# Comparing nanobody variants against a flavin reductase-like protein

The target was a flavin reductase-like domain-containing protein from Candidatus Bipolaricaulota: MTEIAPWKRFDEVQEQVLHGDGAFLVAMDRDGRPNAMTIGWLQLGTVWGRPVCLVLVRPSRYTHGCIEHSGAFTVNVPLGTMAKELAFCGGRSGRDTDKFAELGLRTIPGKKVPLPVLAGCAVAYECRVVAQAKLLPEGIRDAGIRAKYYPRGDFHTLFFGEIAAAWEIAP

The starting binder was a 117-residue nanobody: EVQLVESGGGLVQPGRSLTLSCAASGSDYDFARMGWYRQAPGKQRELVAAILRSGAIYADSVKGRFTISRDNAKNSIYLQMNSLRPEDTALYYCARSVDFSADDQYWGQGTQVTVSS

Co-folded model of the target and the binder:
């Protein structure tokens, strides 16, 4: 894999998440096993003078505890591939399923965080958690957003991951 | 709130076909994550087929036999099930995701498909 500037493929990454089938969020569980979750929301930007991946994860997700445990995550963007794998990860909990074995997900050891990146993805970000925040119910001013995404509560945690490295991964 | 109503289940002989229907109501939004799941007795619920922005996907066990489709005018998706086998016997659920997770999916009541002699 080849290191790139954090924003080199920004447009393609945002299109994959916004209009494609999403991306993989990977963290390590307490047993040292990687876990993957599909995300459909990803913010890339500058916060505190640092390049940041901001990801939203519900407290009920297995991945939430994984991120809190490891203090790190990777974001892995397929850029128009792996639709079946993205659908499976989005429909299953890592608590109950070894998603890596079932899907044949190939890994590459991270170079900046103790987590893998996914070899089938075109772009990967290695991130260290530098902050987190809880989305408060009273902070959601749009009633349509609350009704659509939070009818049962479980308001997202915002994890601010400083980008320690960004990678291009050859097919 | 989204409501999903499945229909089309029943008892059929092996090798026959069924078409399942799922009508969605409620607020209009992206069909990118609608699909069919099934749960056989004593097993976990599994994905059968889904409609994604990139196209349709299928579980390996049904690929080539089942076809998922949509009709935007009727706000519905369908599952055409051909060459049915006894192992396809299950309660079939329609589901719709809001953030790519099973925990946030809206589920229908399910429609029973039984494949036996």
């Amino acid at each position: 894999m080849t290191e790139i500037a954090p924003w080199k493929r920004f447009d393609e990454v945002q299109e994959q998440v916004l209009h494609g089938d999403g991306a993989f969020l990977v963290a390590m569980d307490r047993d040292g096993r990687p876990n993957a979750m599909t995300i459909g929301w990803l913010q890339l930007g500058t916060v505190w003078g640092r390049p940041v991946c901001l990801v939203l994860v519900r407290p009920s997700r297995y991945t939430h505890g994984c991120i809190e445990h490891s203090g790190a995550f990777t974001v892995n963007v397929p850029l128009g591939t792996m639709a079946k794998e993205l659908a499976f990860c989005g429909g299953r909990s890592g608590r109950d399923t070894d998603k890596f074995a079932e899907l044949g997900l190939r890994t590459i050891p991270g170079k900046k965080v103790p987590l893998p990146v996914l070899a089938g993805c075109a772009v990967a970000y290695e991130c260290r958690v530098v902050a987190q925040a809880k989305l408060l119910p009273e902070g959601i001013r749009d009633a349509g957003i609350r009704a659509k995404y939070y009818p049962r509560g479980d308001f997202h945690t915002l994890f601010f991951g400083e980008i320690a490295a960004a990678w291009e991964i050859a097919p | 709130e989204v409501q999903l109503v499945e229909s089309g289940g029943g008892l059929v002989q092996p090798g026959r076909s069924l078409t399942l229907s799922c009508a969605a109501s409620g607020s209009d939004y992206d069909f990118a994550r609608m699909g069919w799941y099934r749960q056989a007795p004593g097993k976990q619920r599994e994905l059968v087929a889904a409609i994604l922005r990139s196209g349709a996907i299928y579980a390996d066990s049904v690929k080539g036999r089942f076809t998922i489709s949509r009709d935007n005018a009727k706000n519905s998706i369908y599952l055409q099930m051909n060459s049915l086998r006894p192992e396809d016997t299950a309660l079939y659920y329609c589901a719709r995701s809001v953030d790519f997770s099973a925990d946030d999916q809206y589920w229908g009541q399910g429609t029973q498909v039984t494949v036996s002699s």

The target site combined nonpolar surface around G40, W41, A87 and F88 with acidic D21 and basic R58, R61, K84, K148 and R152. The nanobody approached it mainly through CDR2 and CDR3. Numbering is sequential along each chain and follows no antibody scheme.

All structures and outcomes here were computed, and none was tested experimentally. Each candidate was compared with the baseline, the best design up to that point.

## 1. F100->Y

With F100->Y, predicted affinity stayed about where it was. In CDR3, phenylalanine had rested against target I39 and G40, whereas tyrosine only grazed T38 and G40. New contacts elsewhere, including a salt bridge from binder E1 to target R152, may have offset the looser fit. The baseline kept F100.

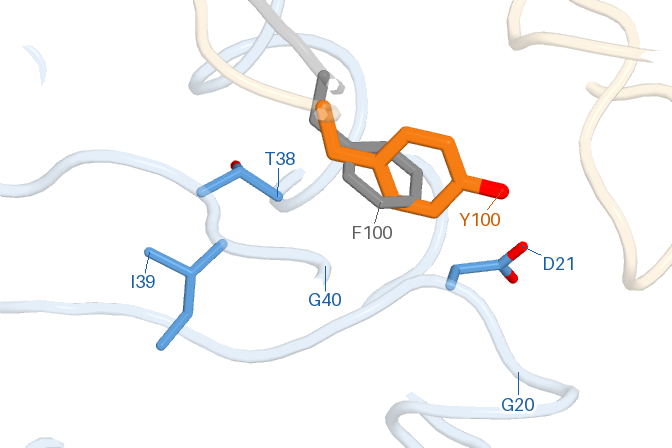
F100->Y, with the old side chain in gray, the new one in orange, and target G20, D21, T38, I39 and G40 in blue. Throughout, dashed lines are the polar contacts of just the one model drawn; the text goes by what most predictions agree on, which may be fewer bonds.

## 2. D104->E

For D104->E, modelled binding went down. This CDR3 aspartate had formed salt bridges with target R58 and R152. Glutamate kept the charge, so its extra length may have been the problem, but the candidate could not be placed reliably and was dropped.

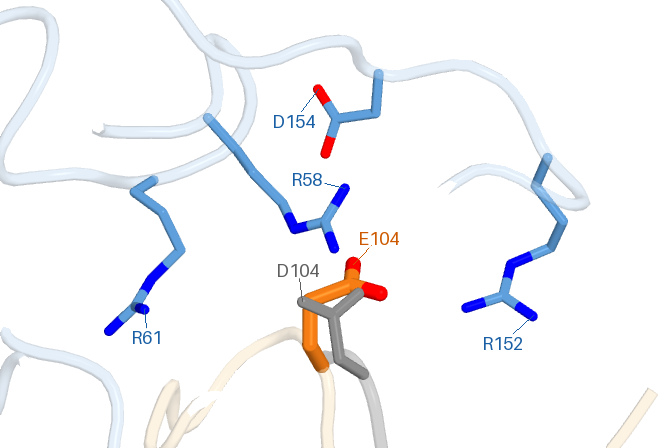
D104->E beside target R58, R61, R152 and D154.

## 3. F100->R

Computed against the baseline, F100->R was negative for binding. No dependable pose emerged. A flexible, charged side chain plausibly suited target I39 and G40 less well than the nonpolar phenylalanine, which stayed.

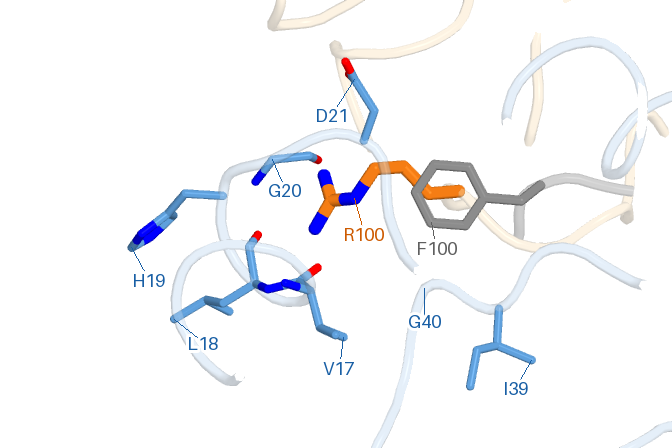
F100->R laid onto the earlier design's pose, near target V17 to D21, I39 and G40.

## 4. F100->P

F100->P improved predicted binding and entered the baseline. Proline kept phenylalanine's contact with target G40 and traded I39 for D21. Elsewhere, binder R33 gained packing and a hydrogen bond to the backbone of target A87, and binder V98 met target K148. Proline restricts the backbone, so it may have held CDR3 in a favorable shape.

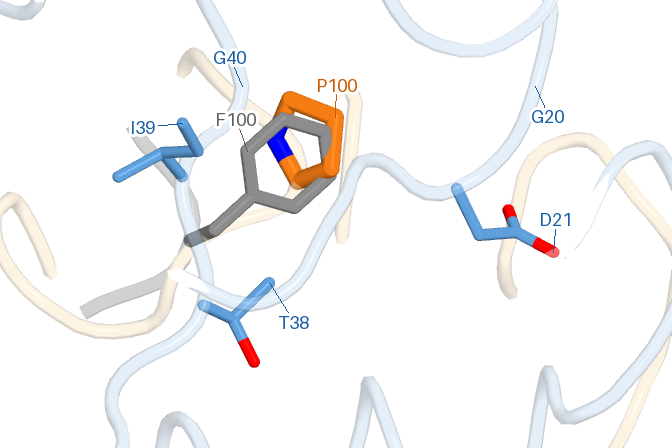
F100->P with target G20, D21, T38, I39 and G40.

## 5. R33->L

After R33->L, affinity was expected to decrease sharply. The CDR1 arginine had lain against target A87 and hydrogen-bonded to its backbone. Leucine's side chain cannot make that bond, a possible cause, although the binding geometry was uncertain. R33 was retained.

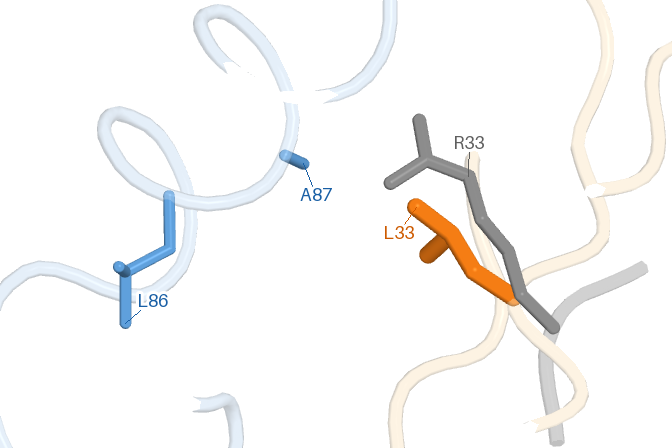
R33->L next to target L86 and A87.

## 6. L52->W

With L52->W, predicted affinity fell steeply. In CDR2, leucine had fitted against target D21 and A87. The much larger tryptophan may have lacked room, though there was no trustworthy pose to confirm it. The swap was discarded.

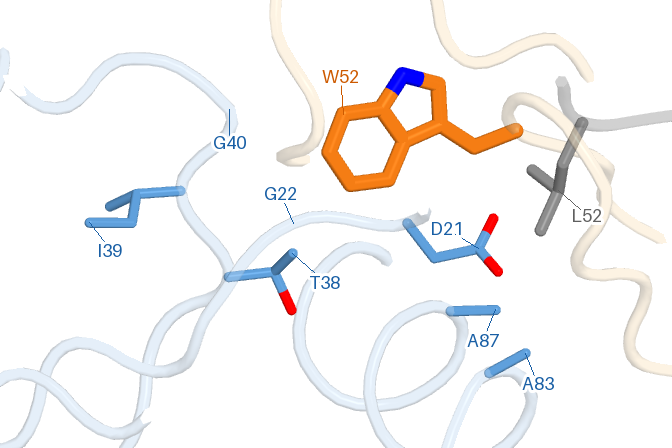
L52->W among target residues including D21, G40, A83 and A87.

## 7. Y106->P

For Y106->P, modelled binding went far down, leaving the baseline unchanged. The tyrosine had only brushed target K148, P151 and R152, and the candidate had no reliable placement, so contacts did not explain the loss. Proline may have distorted the base of CDR3.

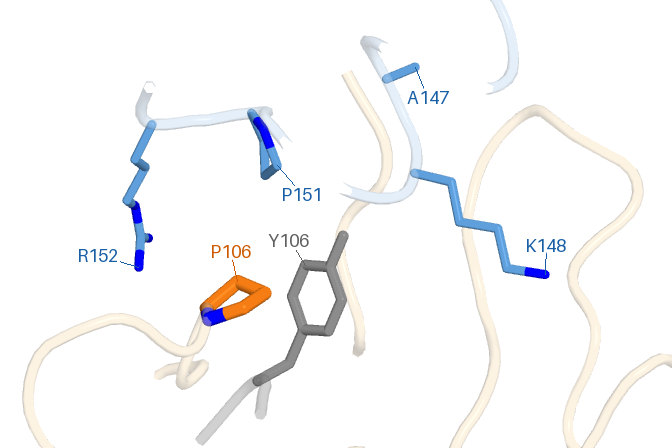
Y106->P near target A147, K148, P151 and R152.

## 8. P100->L

The computed effect of P100->L on binding was negative, and proline stayed. Leucine still lay against target G40, but binder R33 lost its hold on target A87, and binder K63 came near the like-charged target K84. This suggested that position 100 influenced how the wider interface was seated.

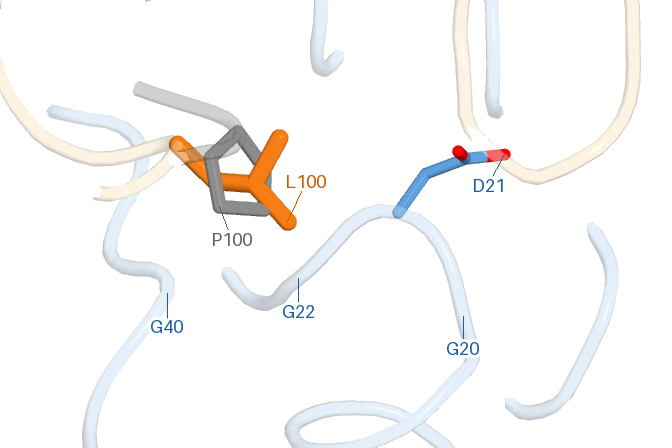
P100->L with target G20, D21, G22 and G40.

## 9. D30->G

D30->G weakened predicted binding and was rejected. Both versions of this CDR1 residue only skimmed target K148, and binder Y29 even gained a backbone hydrogen bond to that lysine. The contacts offered no clear cause; lost long-range attraction or a floppier loop might have contributed.

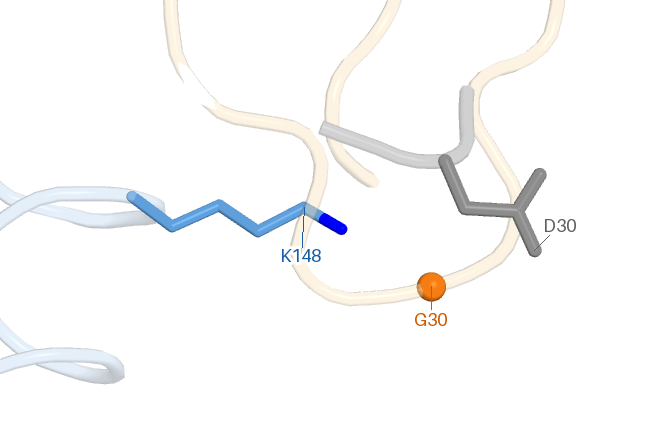
D30->G beside target K148.

## 10. D99->L

After D99->L, affinity was expected to drop greatly, so aspartate remained. In the baseline, this CDR3 residue made only light contact with target W41, though in the starting model it had formed salt bridges with target R58 and R61. Its charge may therefore have mattered, but the leucine candidate gave no clear pose to check.

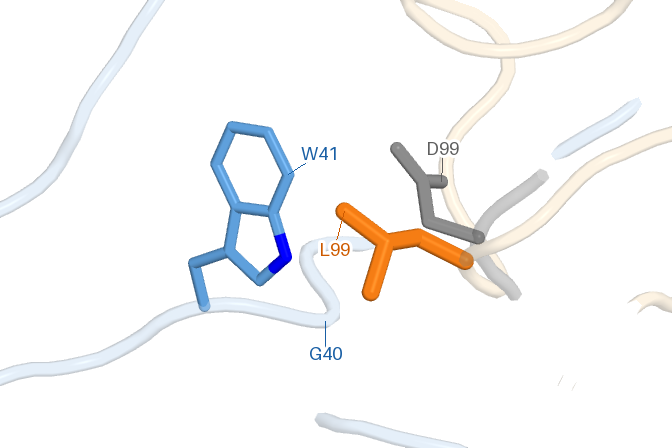
D99->L near target G40 and W41.

## 11. R53->Y

With R53->Y, predicted affinity fell a long way. The CDR2 arginine had leaned on target H19 and, in the starting model, hydrogen-bonded to the backbone of target G20. A rigid ring perhaps could not follow that surface, although its placement was unresolved. R53 was kept.

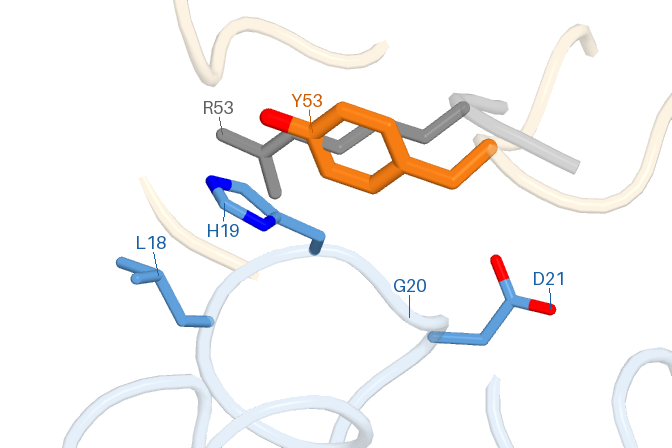
R53->Y alongside target L18, H19, G20 and D21.

## 12. I57->V

For I57->V, modelled binding went up, and the swap was carried forward. In CDR2, isoleucine had contacted target A87; valine instead settled against A83 and K84, while binder A59 reached target F88. Trimming one carbon may have let this region sit more snugly along the target helix.

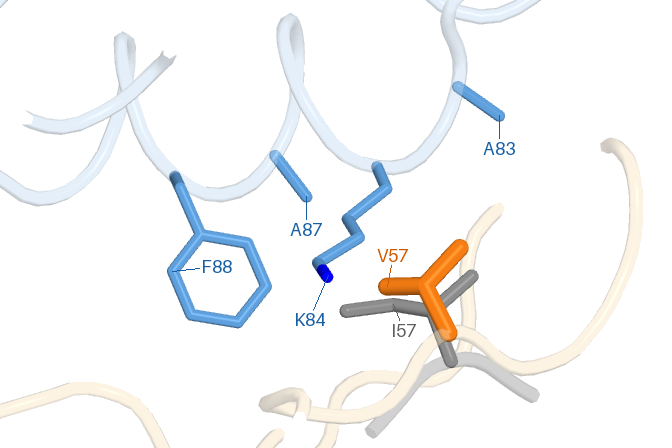
I57->V with target A83, K84, A87 and F88.

## 13. D104->G

Computed against the baseline, D104->G was positive for binding and was adopted. Aspartate had formed a salt bridge with target R58 but also lay near the like-charged target D154. Glycine made a backbone hydrogen bond to target R152, and binder S101 gained a backbone-to-backbone bond with target G91. Relief from repulsion and added backbone freedom plausibly outweighed the lost bridge, consistent with the poor showing of glutamate, which remained acidic.

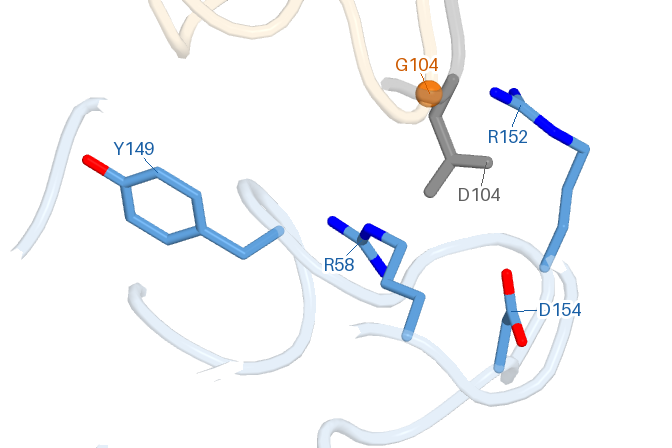
D104->G among target R58, Y149, R152 and D154.

## 14. P100->Q

P100->Q weakened predicted binding and was set aside. Proline's packing against target G40 gave way to glancing contacts there and nearby. Binder D99 gained bonds to target R58 and H156, but binder S101 lost its bond to target G91, and binder R33 and D103 lost packing. As with leucine, removing proline seemed to unsettle other parts of the interface.

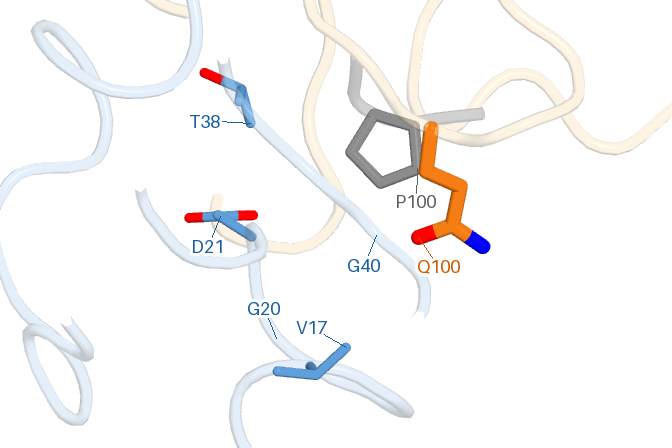
P100->Q near target V17, G20, D21, T38 and G40.

## 15. R33->F

After R33->F, affinity was expected to decrease, and the baseline stood. Phenylalanine scarcely reached target A87 and lacked arginine's hydrogen bond. The link from binder S101 to target G91 also disappeared, and gains such as a salt bridge from binder D99 to target R58 apparently did not compensate. Both nonpolar replacements thus pointed to a role for arginine's polar tip.

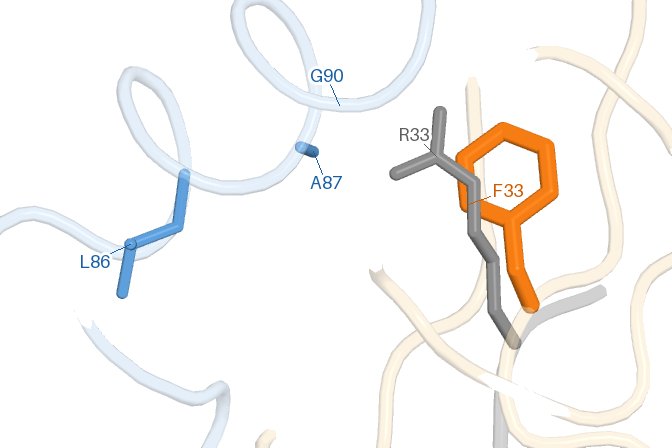
R33->F beside target L86, A87 and G90.

## The final design

The best candidate carried I57->V + F100->P + D104->G and ranked far above the start, with a confidently predicted interface.

Its sequence was: EVQLVESGGGLVQPGRSLTLSCAASGSDYDFARMGWYRQAPGKQRELVAAILRSGAVYADSVKGRFTISRDNAKNSIYLQMNSLRPEDTALYYCARSVDPSADGQYWGQGTQVTVSS

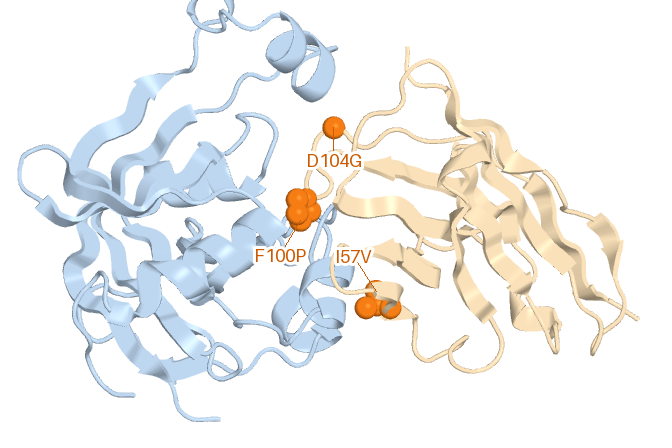
The final complex, with the target in pale blue, the binder in pale orange, and side chains that differ from the start as orange spheres.

## What this target wants from a binder

Along the target's A83 to F88 surface, the predictions favored modestly sized nonpolar binder residues (L47, L52, V57 and A59), with R33 supplying a hydrogen bond. Binder R53 and S54 provided polar contacts to target G20 and D21, while acidic binder D60 paired with target K84, and binder D103 with target R58 and R61. Of these binder positions, only 33, 52, 53 and 57 were varied.

In CDR3, the models preferred aspartate at 99, proline at 100 against target G40, and glycine at 104, with backbone hydrogen bonds to target G91 and R152. They disfavored the nonpolar swaps at binder positions 33 and 99, aromatic bulk at 52 and 53, flexible side chains at 100, an acid at 104, glycine at 30 and proline at 106.